The target was a phage ABA sandwich domain-containing protein from Enterobacterales, and the sequence used may be just one domain of it. The binding site combined a largely hydrophobic stretch, where a loop runs into a helix, with an acidic patch near the C-terminus.

Target sequence: MKLKTSELTGLALDYAVAIAQRWEIVIITEYSPSTDWEQCGQLIEKYIDDLTHMAFRGDHWVANCRAVLVDDFSIFKTQTGDTPQIAICRAVVAAQSGDEVDIPDELLEGV

The starting binder was a 124-residue nanobody: QVQLQESGGGLVQAGGSLRLSCAASGRTISNYIVGWFRQAPGKEREFVAAINPSGGSTYDADSVKGRFAISRDNAKNTVYLQMNSLKPEDTAVYYCAAKDGKDNYLLIRAIDYWGQGTQVTVSS

Predicted starting complex, target first:
Amino acid sequence: MKLKTSELTGLALDYAVAIAQRWEIVIITEYSPSTDWEQCGQLIEKYIDDLTHMAFRGDHWVANCRAVLVDDFSIFKTQTGDTPQIAICRAVVAAQSGDEVDIPDELLEGV
Amino acid sequence: QVQLQESGGGLVQAGGSLRLSCAASGRTISNYIVGWFRQAPGKEREFVAAINPSGGSTYDADSVKGRFAISRDNAKNTVYLQMNSLKPEDTAVYYCAAKDGKDNYLLIRAIDYWGQGTQVTVSS
């Protein structure tokens, strides 16, 4: 099922992050970067250019991730989330996989 | 339809080794992700190890990393779990699991086929 990256949460978001990183197998019970700081922190160092807490304007987080294009031209993908982990994960997915992703139906039972 | 049969379990002293086998029948599982799960009494079934269809990528739970090694022989339609440096905490029923390799994930509720399990008991 195709879903908007900006709306991903839970298992769907965790799966999308792993696929964005080109993983060959995602062990769903072992990979949860959208809720686990240790796993999310590894994404920050590798992918995230900027992370901002918007505490005064609705208390949300904004993350920016560089998408590398041909000829050394780069663009940035901006995503938001209610937690820093959600914003970070969405930004990685947007930069690596785009603004829509295909999620197996079995992973949508919490969406 | 696929039937999975585990073998190779038993009683072993701490520090010992066992090799589990998961033989598939009915059809080839060469296009399947295969995993090993275990369940101790009173606990939830937990992930142990997984291997991709080609056998080129393996994944291990942190609790068994460096001690257990999953492998497969697609010509024999069989998957193995080599278990070394066994601890009493490894005592459990071990289950083989197969999931269609079309999607790159392993999730307990989405497993296509389960084996019946083999008991491993590690004495202290």

Structures and outcomes alike were computed rather than measured, so read every effect on binding as a prediction. Numbering runs sequentially along each chain and follows no antibody scheme.

At the start, the binder's CDR3 lay along the target's backbone, with N104 forming a main-chain hydrogen bond to target V26, and L106 to target V26 and I28. Between them, binder Y105 nestled among target Y15, V26, I28, P104 and L107 and hydrogen-bonded to target E106. CDR1 and CDR2 covered target E24 and I25, while framework F47 rested on target I27 and E30. Each step mutated the best design so far.

Step 1 combined A50L in CDR2 with Y105A in CDR3. What the pair did to predicted binding was weaken it greatly. Binder A50 had only grazed target I27, whereas Y105 had bridged both parts of the site. The variant could not be placed reliably on the target. Losing the aromatic ring and its hydroxyl was a plausible cause, though the larger leucine may also have crowded the interface.

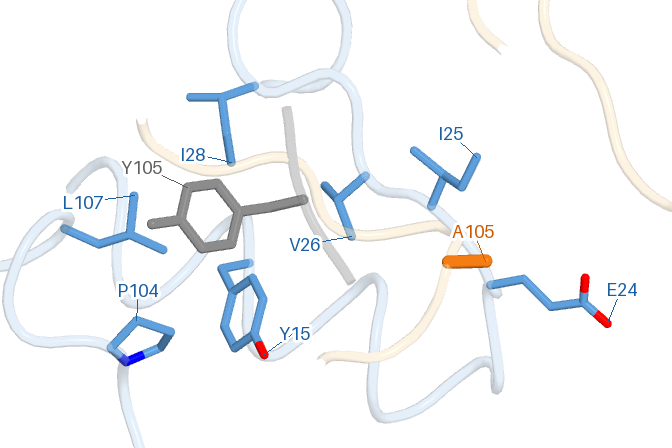
Y105A laid onto the earlier design's pose, with the old side chain in gray, the new one in orange, and target residues including Y15, I28 and P104 in blue. In every panel, a dashed line is a polar contact in that particular model; the text counts only contacts that most of the models share.

Step 2 returned to the starting design with I33T in CDR1 and N52S in CDR2. On this prediction, the mutations made binding stronger, and both were carried forward. Binder T33 still lay against target I25. Binder N52 had hydrogen-bonded to target E24 and touched I25, while S52 simply rested on E24. Binder D103 and N104 also lost their packing on target P104 and E24, respectively. These contacts did not explain the gain, although smaller polar side chains may have fitted more comfortably.

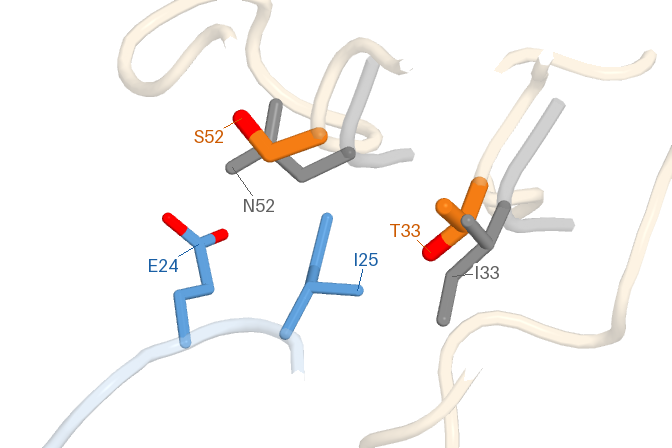
N52S and I33T beside target E24 and I25.

Step 3 introduced I51L and S52D, both in CDR2. Relative to the best design so far, they made the modelled interaction far weaker. Binder I51 had scarcely reached target I25, and S52 had sat against target E24. No dependable pose emerged, but an aspartate beside that glutamate would be expected to repel it. An effect of the leucine on loop shape could not be excluded.

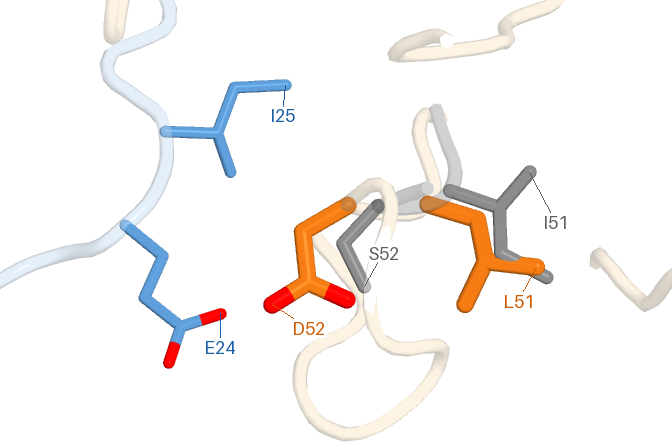
S52D and I51L with target E24 and I25.

Step 4 paired Y59W in CDR2 with L106G in CDR3, and went down as a large regression in predicted binding. Binder Y59 had covered target I25 and I27 and hydrogen-bonded to the I25 backbone, while L106 had leaned on I27. The new arrangement was too uncertain to read. Glycine can still form backbone bonds, but it offers no side chain for packing and may have loosened the loop. Tryptophan may also have been too bulky.

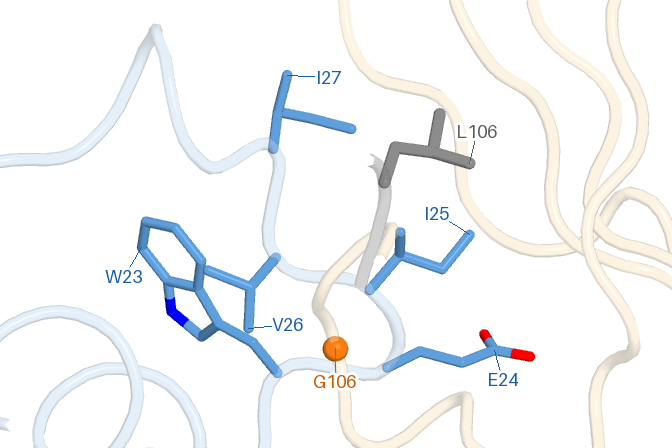
L106G laid onto the earlier design's pose, near target I25, V26 and I27.

Step 5 tried Y59S and Y105W. With these made, recognition of the target was expected to deteriorate sharply, and the model found no convincing placement. Both binder tyrosines had supplied packing and a hydrogen bond. Serine probably left target I25 and I27 less covered, while tryptophan, larger and lacking the hydroxyl, may not have suited the space among target Y15, I28 and P104.

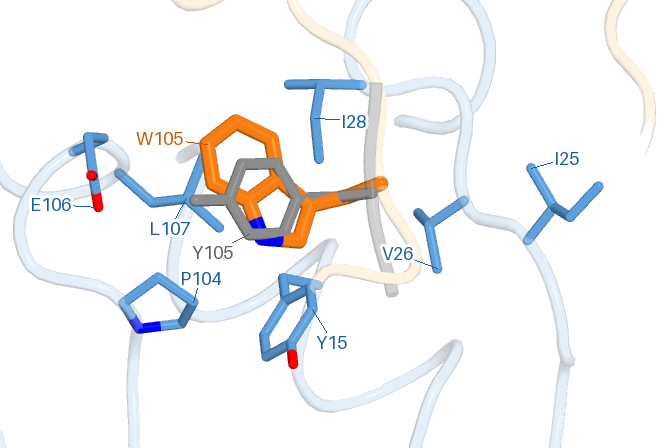
Y105W among target Y15, I28, P104 and E106.

Step 6 made S54R in CDR2 and L107A in CDR3. Set against the best design so far, the variant was predicted to bind more weakly. Binder S54 had brushed target E24, yet arginine found no lasting partner despite its opposite charge. Binder A107 still touched target I28, presumably burying less of it than leucine had. Elsewhere, binder N104 gained a hydrogen bond to the backbone of target E24, and R109 lost its bond to the backbone of target E106.

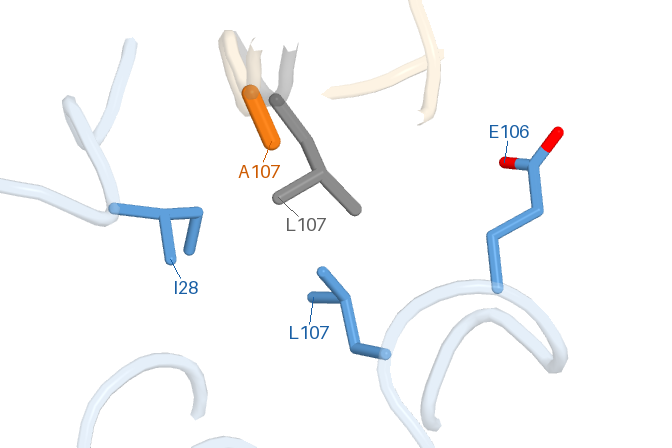
Binder L107A beside target I28, E106 and L107.

Step 7 placed N104H and L107P in CDR3. Their effect on computed binding was to weaken it severely, leaving no trustworthy pose. Binder N104 had rested on target Y15 while bonding to the V26 backbone, and binder L107 had covered target I28. Proline restricts the main chain and could have distorted the neighbouring backbone bonds, and histidine may have fitted poorly beside Y15.

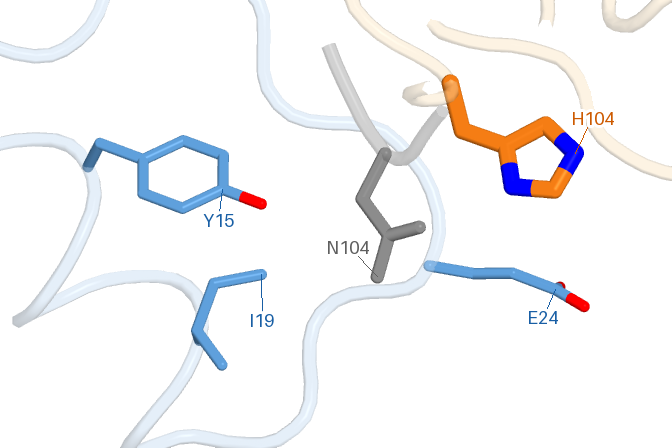
N104H with target Y15, I19 and E24.

Step 8 combined S52H and Y105N. According to the prediction, they would make binding much weaker. The new contacts could not be established, but asparagine is too short and polar to reproduce the tyrosine's packing on target Y15, V26, I28 and P104. Histidine also added bulk next to target E24, so the loss could not be assigned to either mutation alone.

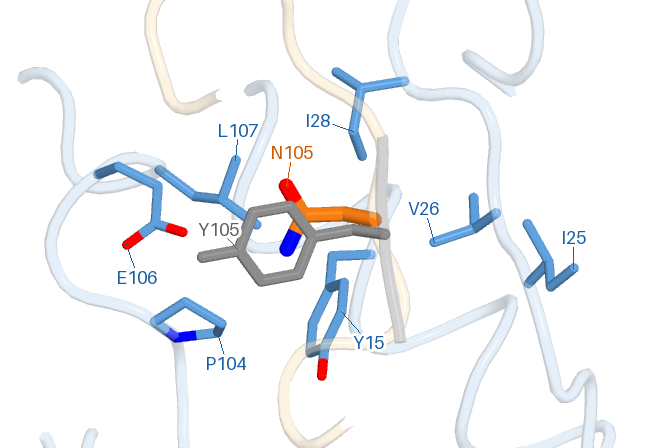
Y105N with target Y15, V26, I28 and P104.

Step 9 tested S54M in CDR2 and R109K in CDR3. Compared with the best design so far, they made the predicted interaction neither clearly stronger nor weaker, and they were not kept. Binder M54 had no stable contact where serine had grazed target E24. Binder K109 exchanged arginine's hydrogen bond to the target E106 backbone for a salt bridge with target E109, and binder N104 gained a bond to the target E24 backbone. Either positive side chain seemed acceptable beside this acidic helix.

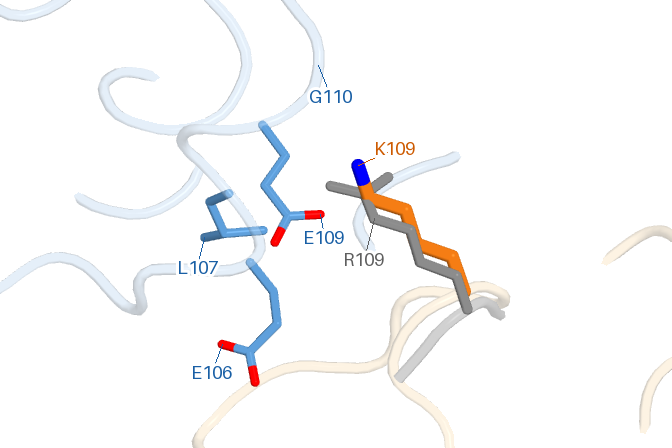
Binder R109K near target E106 and E109.

Step 10 brought in A50Y and L106R, and registered as a steep decline in modelled binding, with no reliable placement. Binder A50 had lain just within reach of target I27, and L106 had packed against it. A large ring at the first position may have clashed, while arginine at the second would have set a charge against a hydrophobic surface.

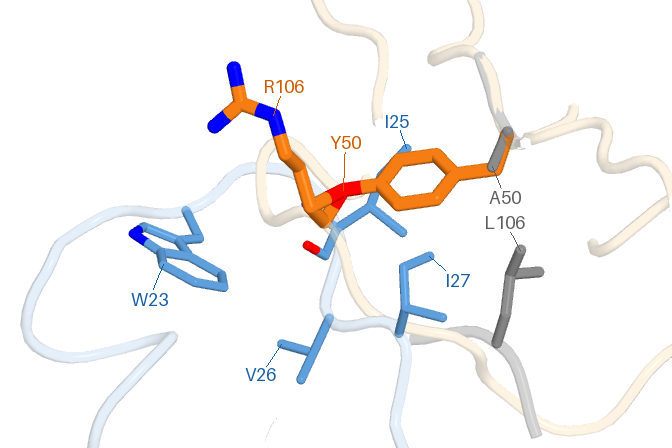
L106R and A50Y laid onto the earlier design's pose, near target I25, V26 and I27.

Step 11 made N104D and L107S. With both in place, predicted recognition deteriorated badly, and the binder's position became uncertain. Aspartate put a negative charge where asparagine had touched target Y15, not far from target E24. Serine removed the hydrophobic side chain that had covered target I28. Either could have unsettled the backbone pairing in this part of CDR3.

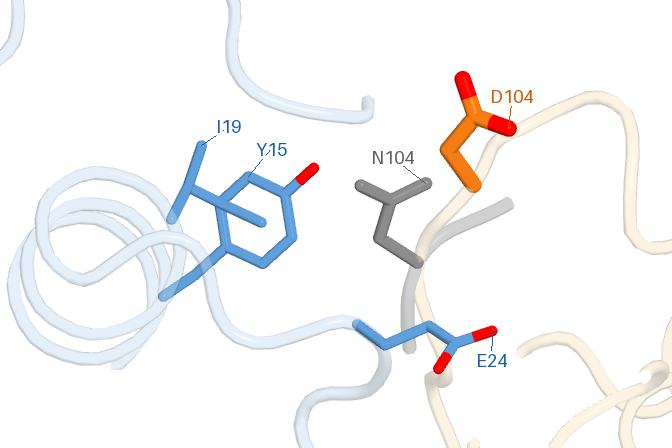
N104D laid onto the earlier design's pose, beside target Y15, I19 and E24.

Step 12 paired Y59V in CDR2 with N104G in CDR3. Versus the best design so far, this variant was predicted to bind far more tightly, and both mutations were carried forward. Binder V59 gave up the hydrogen bond to the target I25 backbone but still packed against I25 and I27. G104 lost asparagine's contact with target Y15 and kept the main-chain bond to V26.

The neighbours shifted too. Binder D103 gained a backbone hydrogen bond to target Y15 and packing on P104, binder S52 reached target I25, and binder Y105 lost its contact with target V26. Glycine may have let CDR3 settle closer, and compact valine may have matched the two isoleucines better, but their contributions were not separated.

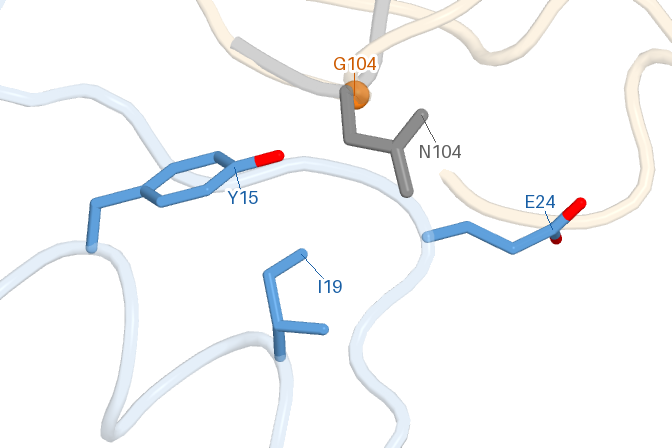
N104G with target Y15, I19 and E24.

Step 13 applied G104W and L106F to this new design. What they did to expected binding was weaken it drastically, and no credible pose remained. The original residues had made the main-chain bonds to target V26 and I28. Two large rings probably could not fit where the backbones had to approach so closely, however hydrophobic the nearby surface was.

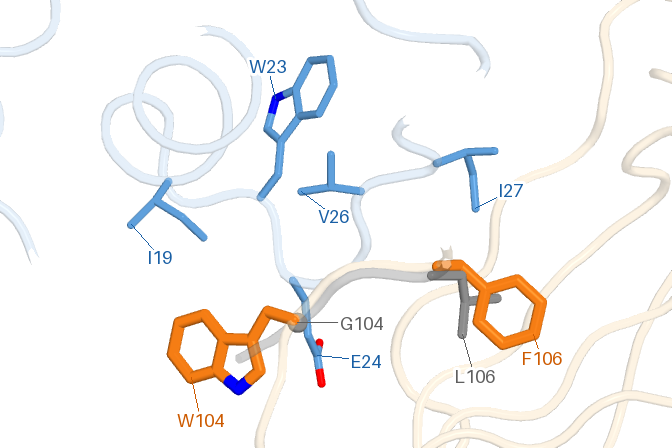
G104W and L106F near target I19, E24, V26 and I27.

Step 14 combined the reversion V59Y with I111V in CDR3. On this prediction, the pair made binding weaker. The restored tyrosine lay on target I27 and E30 instead of I25 and I27, and binder S52 gained a hydrogen bond to target E24. Binder position 111 had no persistent target contact before or after, which pointed toward the tyrosine, although an indirect effect on CDR3 remained possible.

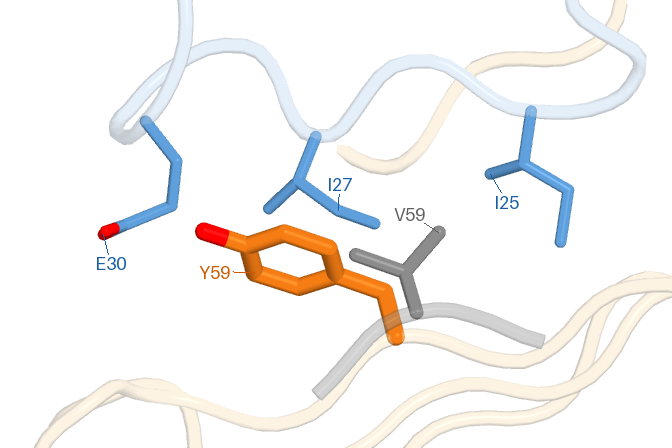
V59Y beside target I25, I27 and E30.

Step 15 tried G56T and V59Y, both in CDR2. Relative to the best design so far, they made the computed interaction weaker. Binder T56 only skimmed target E24, as glycine had, while Y59 touched target I27 and lost I25. Seeing that same loss alongside two different partner mutations suggested that valine's hold on both isoleucines mattered.

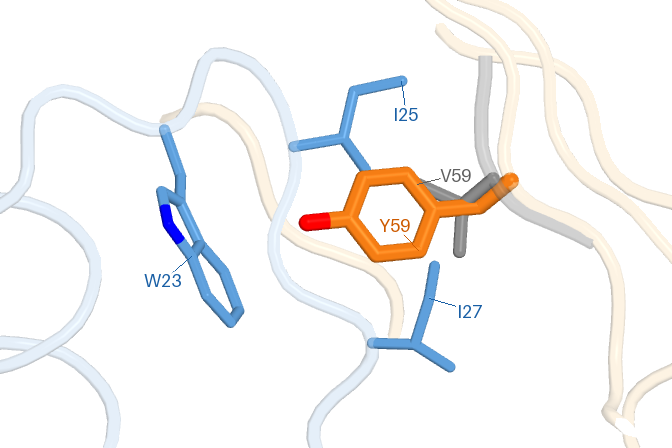
V59Y with target W23, I25 and I27.

Step 16 joined the reversion T33I in CDR1 to G56T. It went down as essentially no change in predicted binding, and neither mutation was kept. Binder I33 packed against target I25 just as threonine had. T56 formed a hydrogen bond to target E24, which glycine had barely reached, but a salt bridge between binder K99 and target E106 disappeared. The effects may have cancelled, or each may have been small.

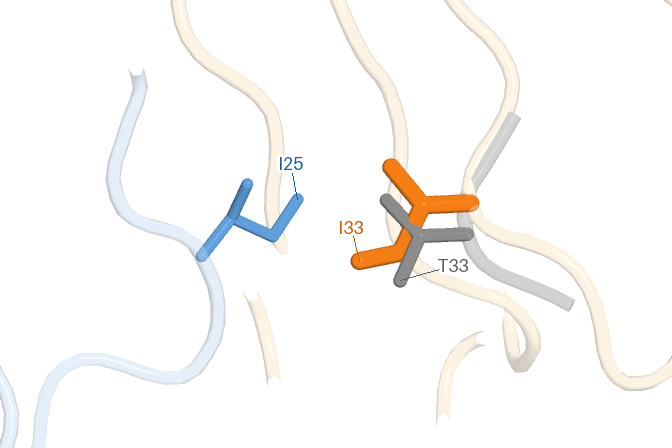
T33I beside target I25.

The best design overall came from step 12 and carried I33T, N52S, Y59V and N104G. It was predicted to bind far better than the starting nanobody, with moderate confidence in the modelled interface.

Final sequence: QVQLQESGGGLVQAGGSLRLSCAASGRTISNYTVGWFRQAPGKEREFVAAISPSGGSTVDADSVKGRFAISRDNAKNTVYLQMNSLKPEDTAVYYCAAKDGKDGYLLIRAIDYWGQGTQVTVSS

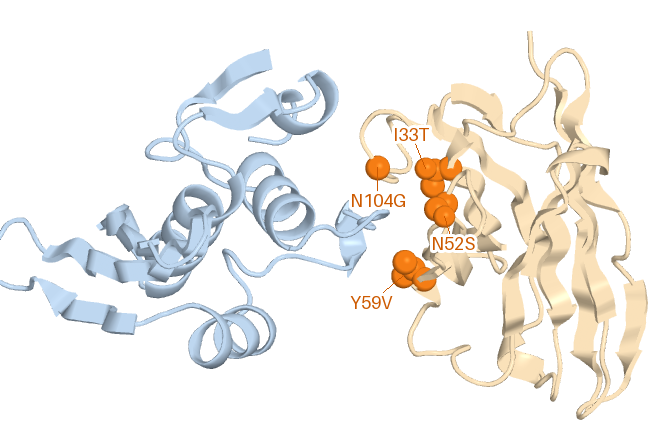
The whole final complex, with the target in pale blue, the binder in pale orange, and the side chains that differ from the start as orange spheres.

For this target, the predictions favored a CDR3 that paired its backbone with target V26 and I28 through binder positions 104 and 106. The preferred arrangement had glycine at 104, tyrosine at 105 to pack among target Y15, I28 and P104 and bond to E106, and leucines at binder 106 and 107 to cover target I27 and I28. Every variant that altered binder 105, 106 or 107 fared worse in the models, though always with a second mutation present.

Around that core, the predictions favored compact side chains over target I25 and I27: valine at binder 59, alanine at 50, serine at 52, and threonine or apparently isoleucine at 33. Binder F47 added aromatic packing on target I27 and E30, S57 bonded to target E24, and the positive K99 and R109 met target E106, with lysine also appearing acceptable at binder 109. The paired mutations argued against bulky residues at binder 50, 52 and 104, aspartate near target E24, and shortening, charging or stiffening the leucine pair. They also gave no reason to lengthen binder 54, where neither arginine nor methionine found a steady partner.